Q: The target is a response regulator receiver domain-containing protein from Alphaproteobacteria.

Target sequence: MAEIGGEANGIGRVLVVDDDQAVLSSLKFALELEGFTVQTYASGTEVLGDALLPGAGCLVIDYNLLEMNGLDLLDDLRRRHVELPAILITTHPNRALRARAAGASVPIVEKPLLGNALTVAIRAALADPRGPGLGMDAPTTH

Starting minibinder sequence: NNSVERFILFDEAKKELLEDFLRRIEAYAASLKKPDELEAKEIGLVFIERIKRFLKKAKENPDVAESEFMKLLSLIDAYFFRAERLEAYRRRQQ

Predicted starting complex, target first:
Amino acid sequence: MAEIGGEANGIGRVLVVDDDQAVLSSLKFALELEGFTVQTYASGTEVLGDALLPGAGCLVIDYNLLEMNGLDLLDDLRRRHVELPAILITTHPNRALRARAAGASVPIVEKPLLGNALTVAIRAALADPRGPGLGMDAPTTH
Amino acid sequence: NNSVERFILFDEAKKELLEDFLRRIEAYAASLKKPDELEAKEIGLVFIERIKRFLKKAKENPDVAESEFMKLLSLIDAYFFRAERLEAYRRRQQ
């Protein structure tokens, strides 16, 4: 008898934030074909204003949002106790962006979204929100 | 202030890249004729128009907004991400 468990590989919730509706529509369609349940947000303000954010899932956030950048959005979400794992998508991240994402333990998936890099990152985030950082805060830092 | 839009040179390499994407989208959209493919075709036609509009603007002024160029690349990327998954899905249905 199948019990809960959520069947991580074929089922999971993804929250996509991008200010371009055509991008949102394309990503939603593609990820739903992969078996994910997808919610889309057209702005950082929209996702911050959603009082019914799910307690489980994975955030996929475009870095270049009109009102704020994607890492600032994530900081605000964390302040509101939204602890969903997050993936940042962007093109040509510069050194400062890479350092900031690393400091926040947020993986970057670079565009173009070739192959399965985004899907693999989503599945990893859904399978273990803590990630493989068993030693947790590394003694070496930055 | 520090929120000023950045501009980049739209050089021949970037032009060739977008023209290659345009050709590929045009060919794909033209191949979509079944009733259940019409949405994918319509999305492709929208993307074709957005690429053409950008190319026309960049011919007039090759100092283009970096954010506009990057968003156009994101659009193209999402379209092909969608197309690949749709094709794989249909192959599994047969």

A: All structures and binding changes here are computed predictions, not laboratory measurements.

Q: What does Y79→F, in the binder's third helix, do?

A: It is predicted to leave binding about the same. Either ring only grazes the target's S26, so the hydroxyl seems to add little. Y79 stays.

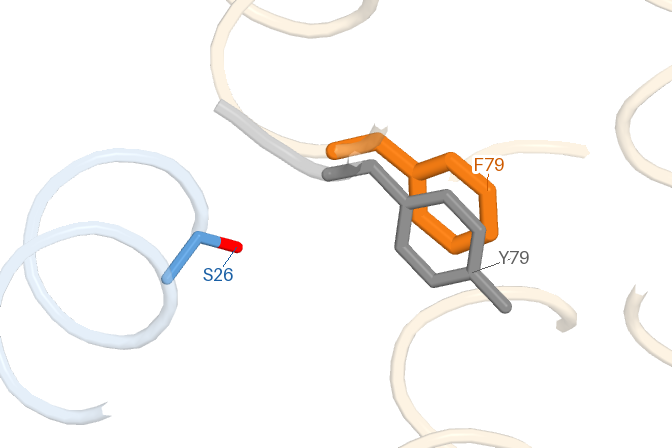
Y79→F beside target S26, with the old side chain gray, the new one orange and the target blue. Dashes in these pictures mark polar contacts in a single prediction; the text follows the consensus of the predictions, so the two can differ.

Q: And R85→F, further along that helix?

A: This design is expected to be a far weaker binder. Arginine lies against the target's A30 and E34, forms a salt bridge with E34, and hydrogen-bonds to N116 and the backbone of G115. With phenylalanine, the binder cannot be placed reliably. A rigid ring may fit poorly here, and the edit is dropped.

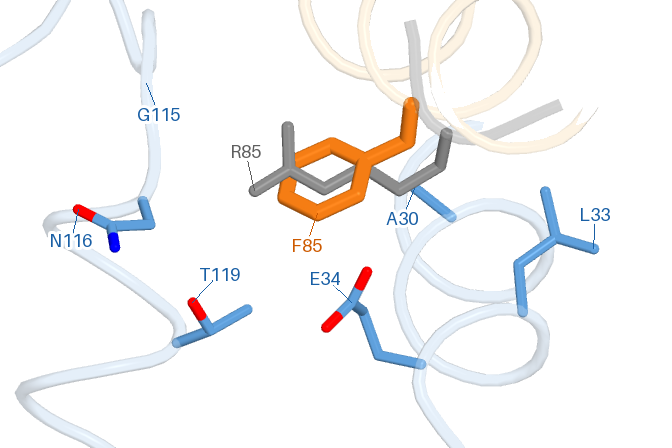
R85→F with target A30, L33, E34, G115, N116 and T119.

Q: What about Y89→I, near the end of the third helix?

A: It is predicted to impair binding severely, so Y89 remains. Tyrosine rests on the target's L33, whereas the isoleucine design has no trustworthy bound arrangement. Perhaps the shorter, branched side chain cannot cover that leucine.

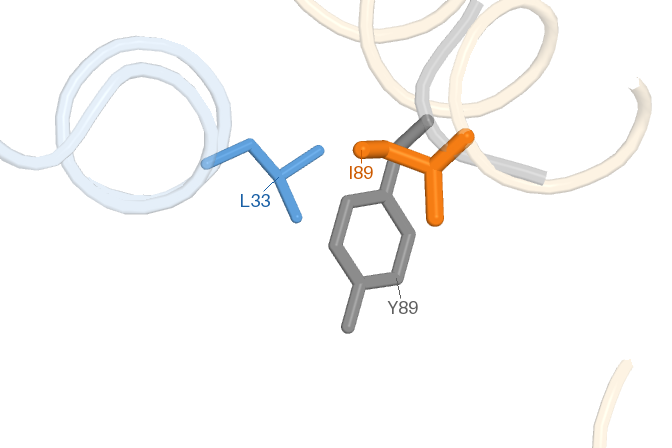
Y89→I with target L33.

Q: How does K71→Y, earlier in the same helix, fare?

A: Much worse binding is predicted, and K71 is kept. Lysine forms a salt bridge with the target's D19, which neutral tyrosine cannot do. Losing the charge is a plausible cause, though the new complex is too uncertain to read contacts from.

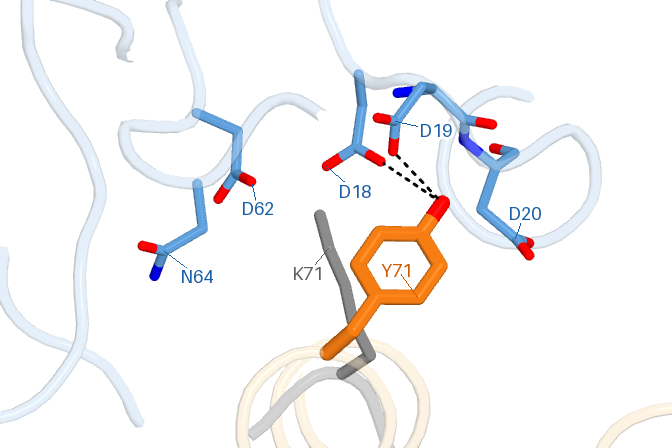
K71→Y with target D18, D19, D20, D62 and N64.

Q: What happens with R85→T?

A: This edit is expected to help. Threonine sits against the target's A30, L33 and E34, giving up arginine's salt bridge and hydrogen bonds. The binder's R92 now pairs with E34, while its F81 loses touch with target L31. Arginine's polar contacts thus appear dispensable, and the site may suit a compact side chain better than a bulky ring. This becomes the best design so far.

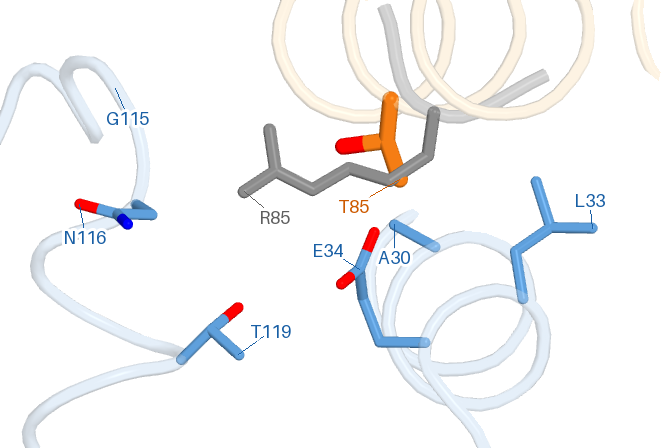
R85→T with target A30, L33, E34, G115, N116 and T119.

Q: With T85 in place, what does R82→M do, a turn earlier?

A: The design is predicted to bind far better. Methionine keeps arginine's contacts with the target's S26 and F29 and adds A30. The binder's second helix also joins in, with E39 and A40 meeting target F29, and I43 meeting target S25. A flexible, uncharged side chain probably suits this largely nonpolar helix face. M82 is carried forward.

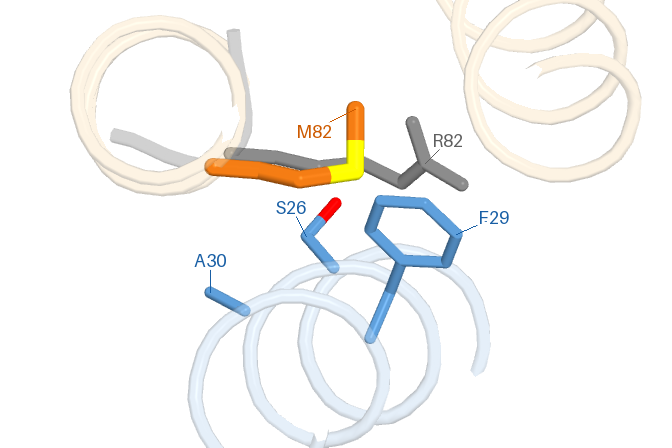
R82→M with target S26, F29 and A30.

Q: And D77→M, in the middle of the third helix?

A: It is expected to hurt a great deal. Aspartate lies against P112 and L113 in a target loop and hydrogen-bonds to the L113 backbone. Methionine retains only the P112 contact, which suggests that the hydrogen bond helps anchor the binder. D77 stays.

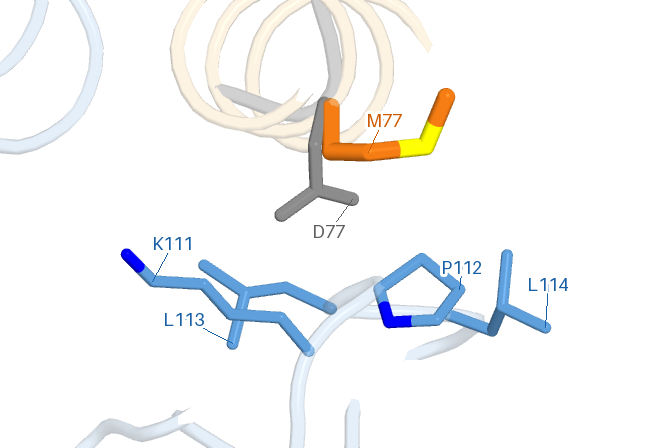
D77→M with target K111, P112, L113 and L114.

Q: What about F47→V, in the second helix?

A: That is predicted to improve binding. Phenylalanine touches the target's A22, while valine makes no lasting target contact. Relative to the best design so far, the binder's L75 shifts from target D20 to A22. Removing the ring may let the helices settle more comfortably. V47 is kept, alongside M82 and T85.

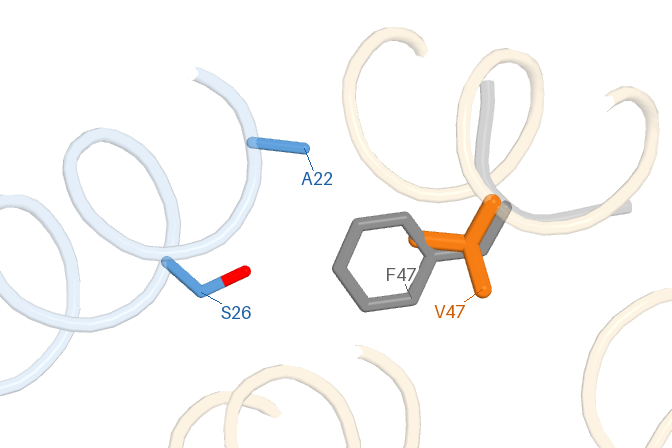
F47→V with target A22 and S26.

Q: What does L75→A do, back in the third helix?

A: Predicted binding hardly changes. Leucine presses on the target's A22 and V23, whereas alanine only brushes them and D20. The binder's K71 gains contact with target D20, and its S74 stops packing against target K111. Leucine's bulk seems unnecessary, but with no gain, L75 remains.

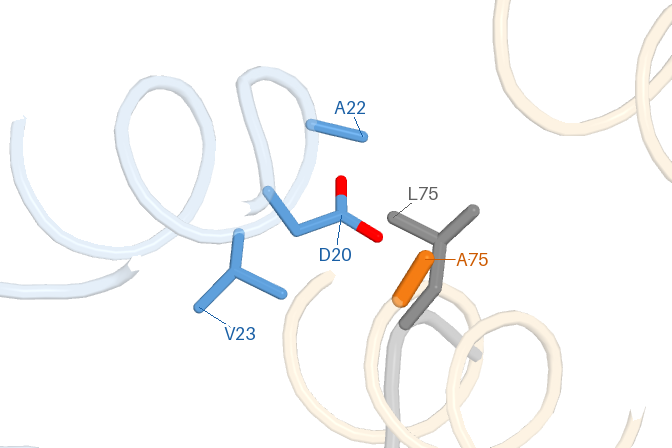
L75→A with target D20, A22 and V23.

Q: And A29→K, in the binder's first helix?

A: It is expected to neither help nor hurt. Neither residue holds a contact with the target. The binder's M70 picks up one with target T91, to no apparent benefit, and the edit is set aside.

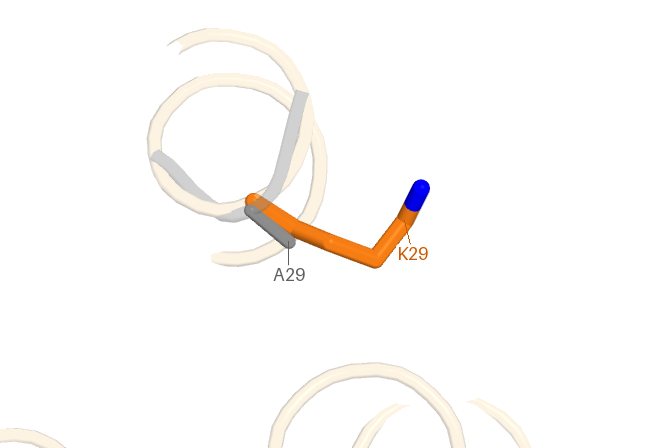
A29→K, with no target residue close enough to be drawn.

Q: How does R92→M, near the binder's C-terminus, fare?

A: The design is predicted to bind about as well as the best design so far. Arginine's salt bridge with the target's E34 disappears, and methionine finds no regular partner. That bridge seems to contribute little, as is common for ion pairs exposed to water. R92 stays.

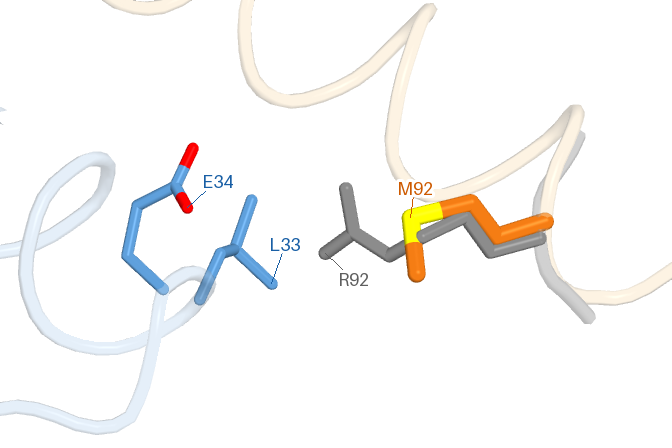
R92→M with target L33 and E34.

Q: What happens with F81→Q, in the third helix?

A: A weaker binder is expected, so F81 is retained. The ring nestles among the target's L27, A30, L113 and L118. Glutamine keeps only L113 and adds a hydrogen bond to the target's G115 backbone, while the bridge from binder R92 to target E34 is lost. The new bond probably cannot make up for leaving a hydrophobic pocket unfilled.

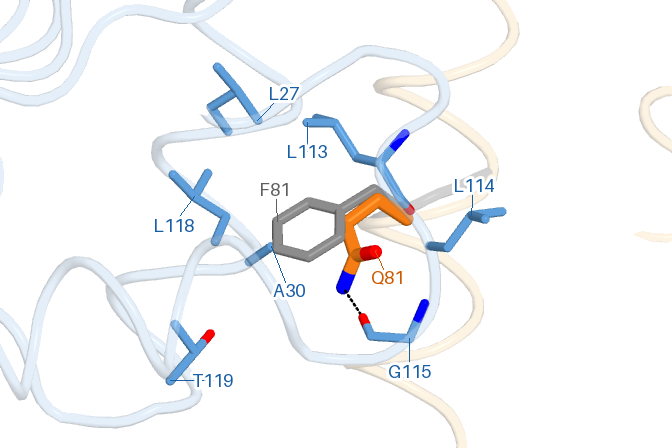
F81→Q with target residues including L27, A30, L113, G115 and L118.

Q: What about S74→Y, two turns earlier?

A: No real change in binding is predicted. Serine touches and hydrogen-bonds to the target's K111. Tyrosine bonds instead to target D18 and lies against target V23, I89 and K111. There seems to be room for a ring, but the trade looks even, and S74 stays.

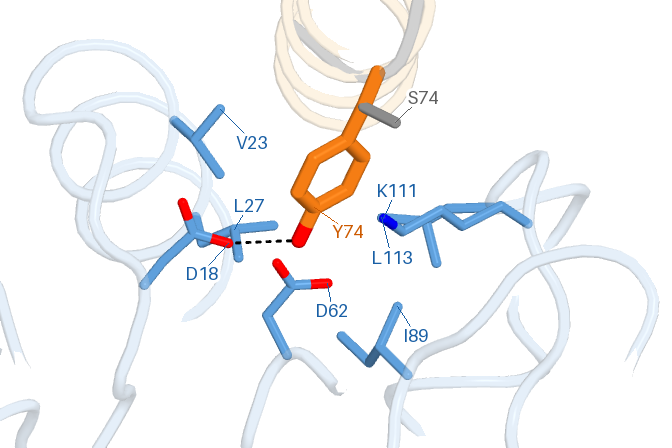
S74→Y with target residues including D18, V23, I89 and K111.

Q: And A78→E, between those two positions?

A: It is predicted to impair binding. Alanine sits against the target's V23. Glutamate also reaches target L27 and L113 and forms a salt bridge with K111, but the binder's D77 loses its packing on L113. Burying a charge among nonpolar residues and disturbing D77 may cost more than the added contacts return. A78 is kept.

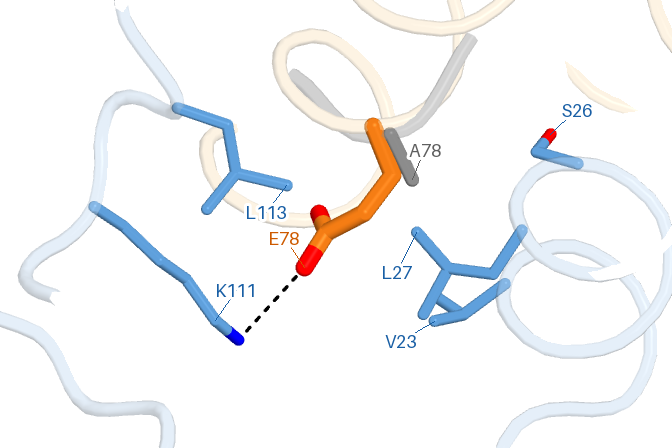
A78→E with target V23, S26, L27, K111 and L113.

Q: What does F80→Y, in the same helix, do?

A: Binding is expected to stay level. Neither ring engages the target consistently, which likely explains why the hydroxyl makes no difference. F80 remains.

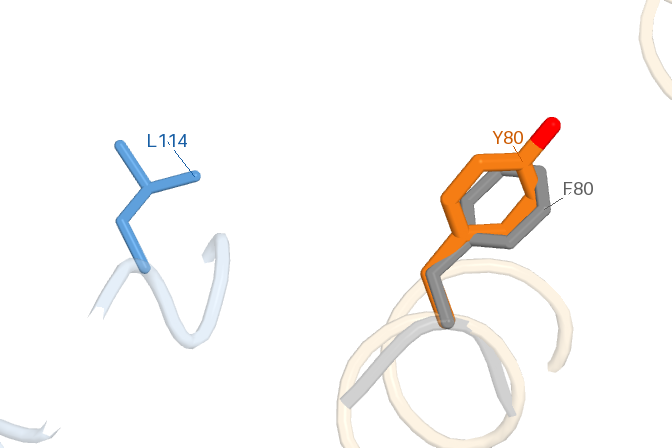
F80→Y with target L114.

Q: And its neighbor, F81→Y?

A: This design is predicted to bind about equally well. Tyrosine preserves phenylalanine's contacts with the target's L27, A30, L113 and L118, and adds a hydrogen bond to T119. Taken with the glutamine design, this suggests that filling the pocket matters more than adding a polar bond. F81 stays.

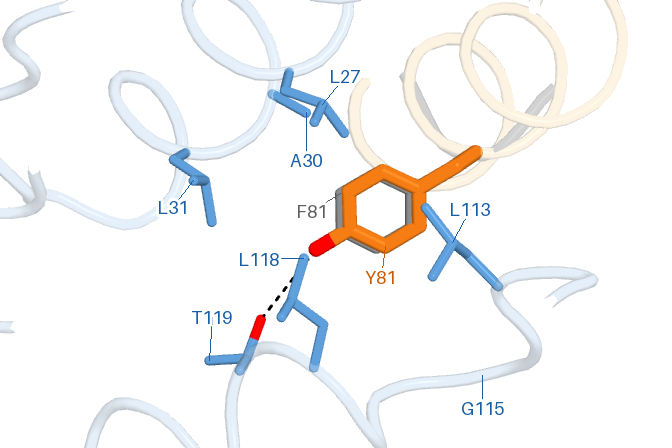
F81→Y with target residues including L27, A30, L113, L118 and T119.

Q: Which design is best overall?

A: The one carrying F47→V, R82→M and R85→T. It is predicted to bind far better than the start, with a confidently modelled interface.

Its sequence: NNSVERFILFDEAKKELLEDFLRRIEAYAASLKKPDELEAKEIGLVVIERIKRFLKKAKENPDVAESEFMKLLSLIDAYFFMAETLEAYRRRQQ

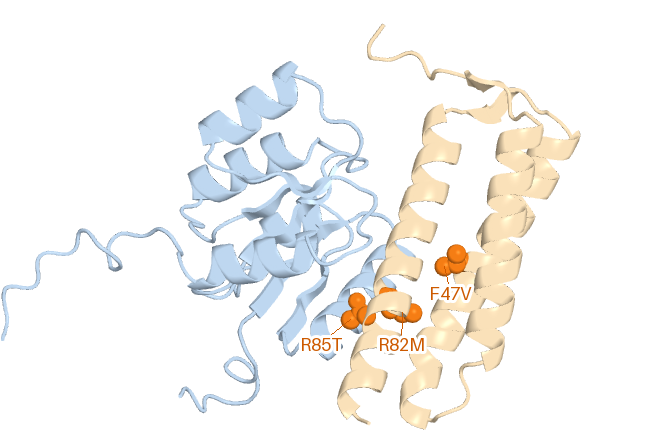
The whole final complex, with the target pale blue, the binder pale orange, and V47, M82 and T85 as orange spheres.

Q: What does this target want from a binder?

A: The predictions favor a helix that covers the target's nonpolar surface from V23 to L33. On the binder, that means an aromatic ring at 81 for the pocket around target L27 and L118, methionine rather than arginine at 82, compact threonine at 85, and L86 and Y89 over target L33. The second helix adds packing on target S25 and F29, and does better with valine than phenylalanine at 47.

They also favor two polar anchors on the binder: K71, paired with target D19, and D77, bonded to the backbone of target L113. Binder positions 29, 74, 75, 79, 80 and 92 tolerate the edits tried. The predictions argue against trading either anchor for a bulky neutral residue, and against glutamate at 78, glutamine at 81, phenylalanine at 85 and isoleucine at 89.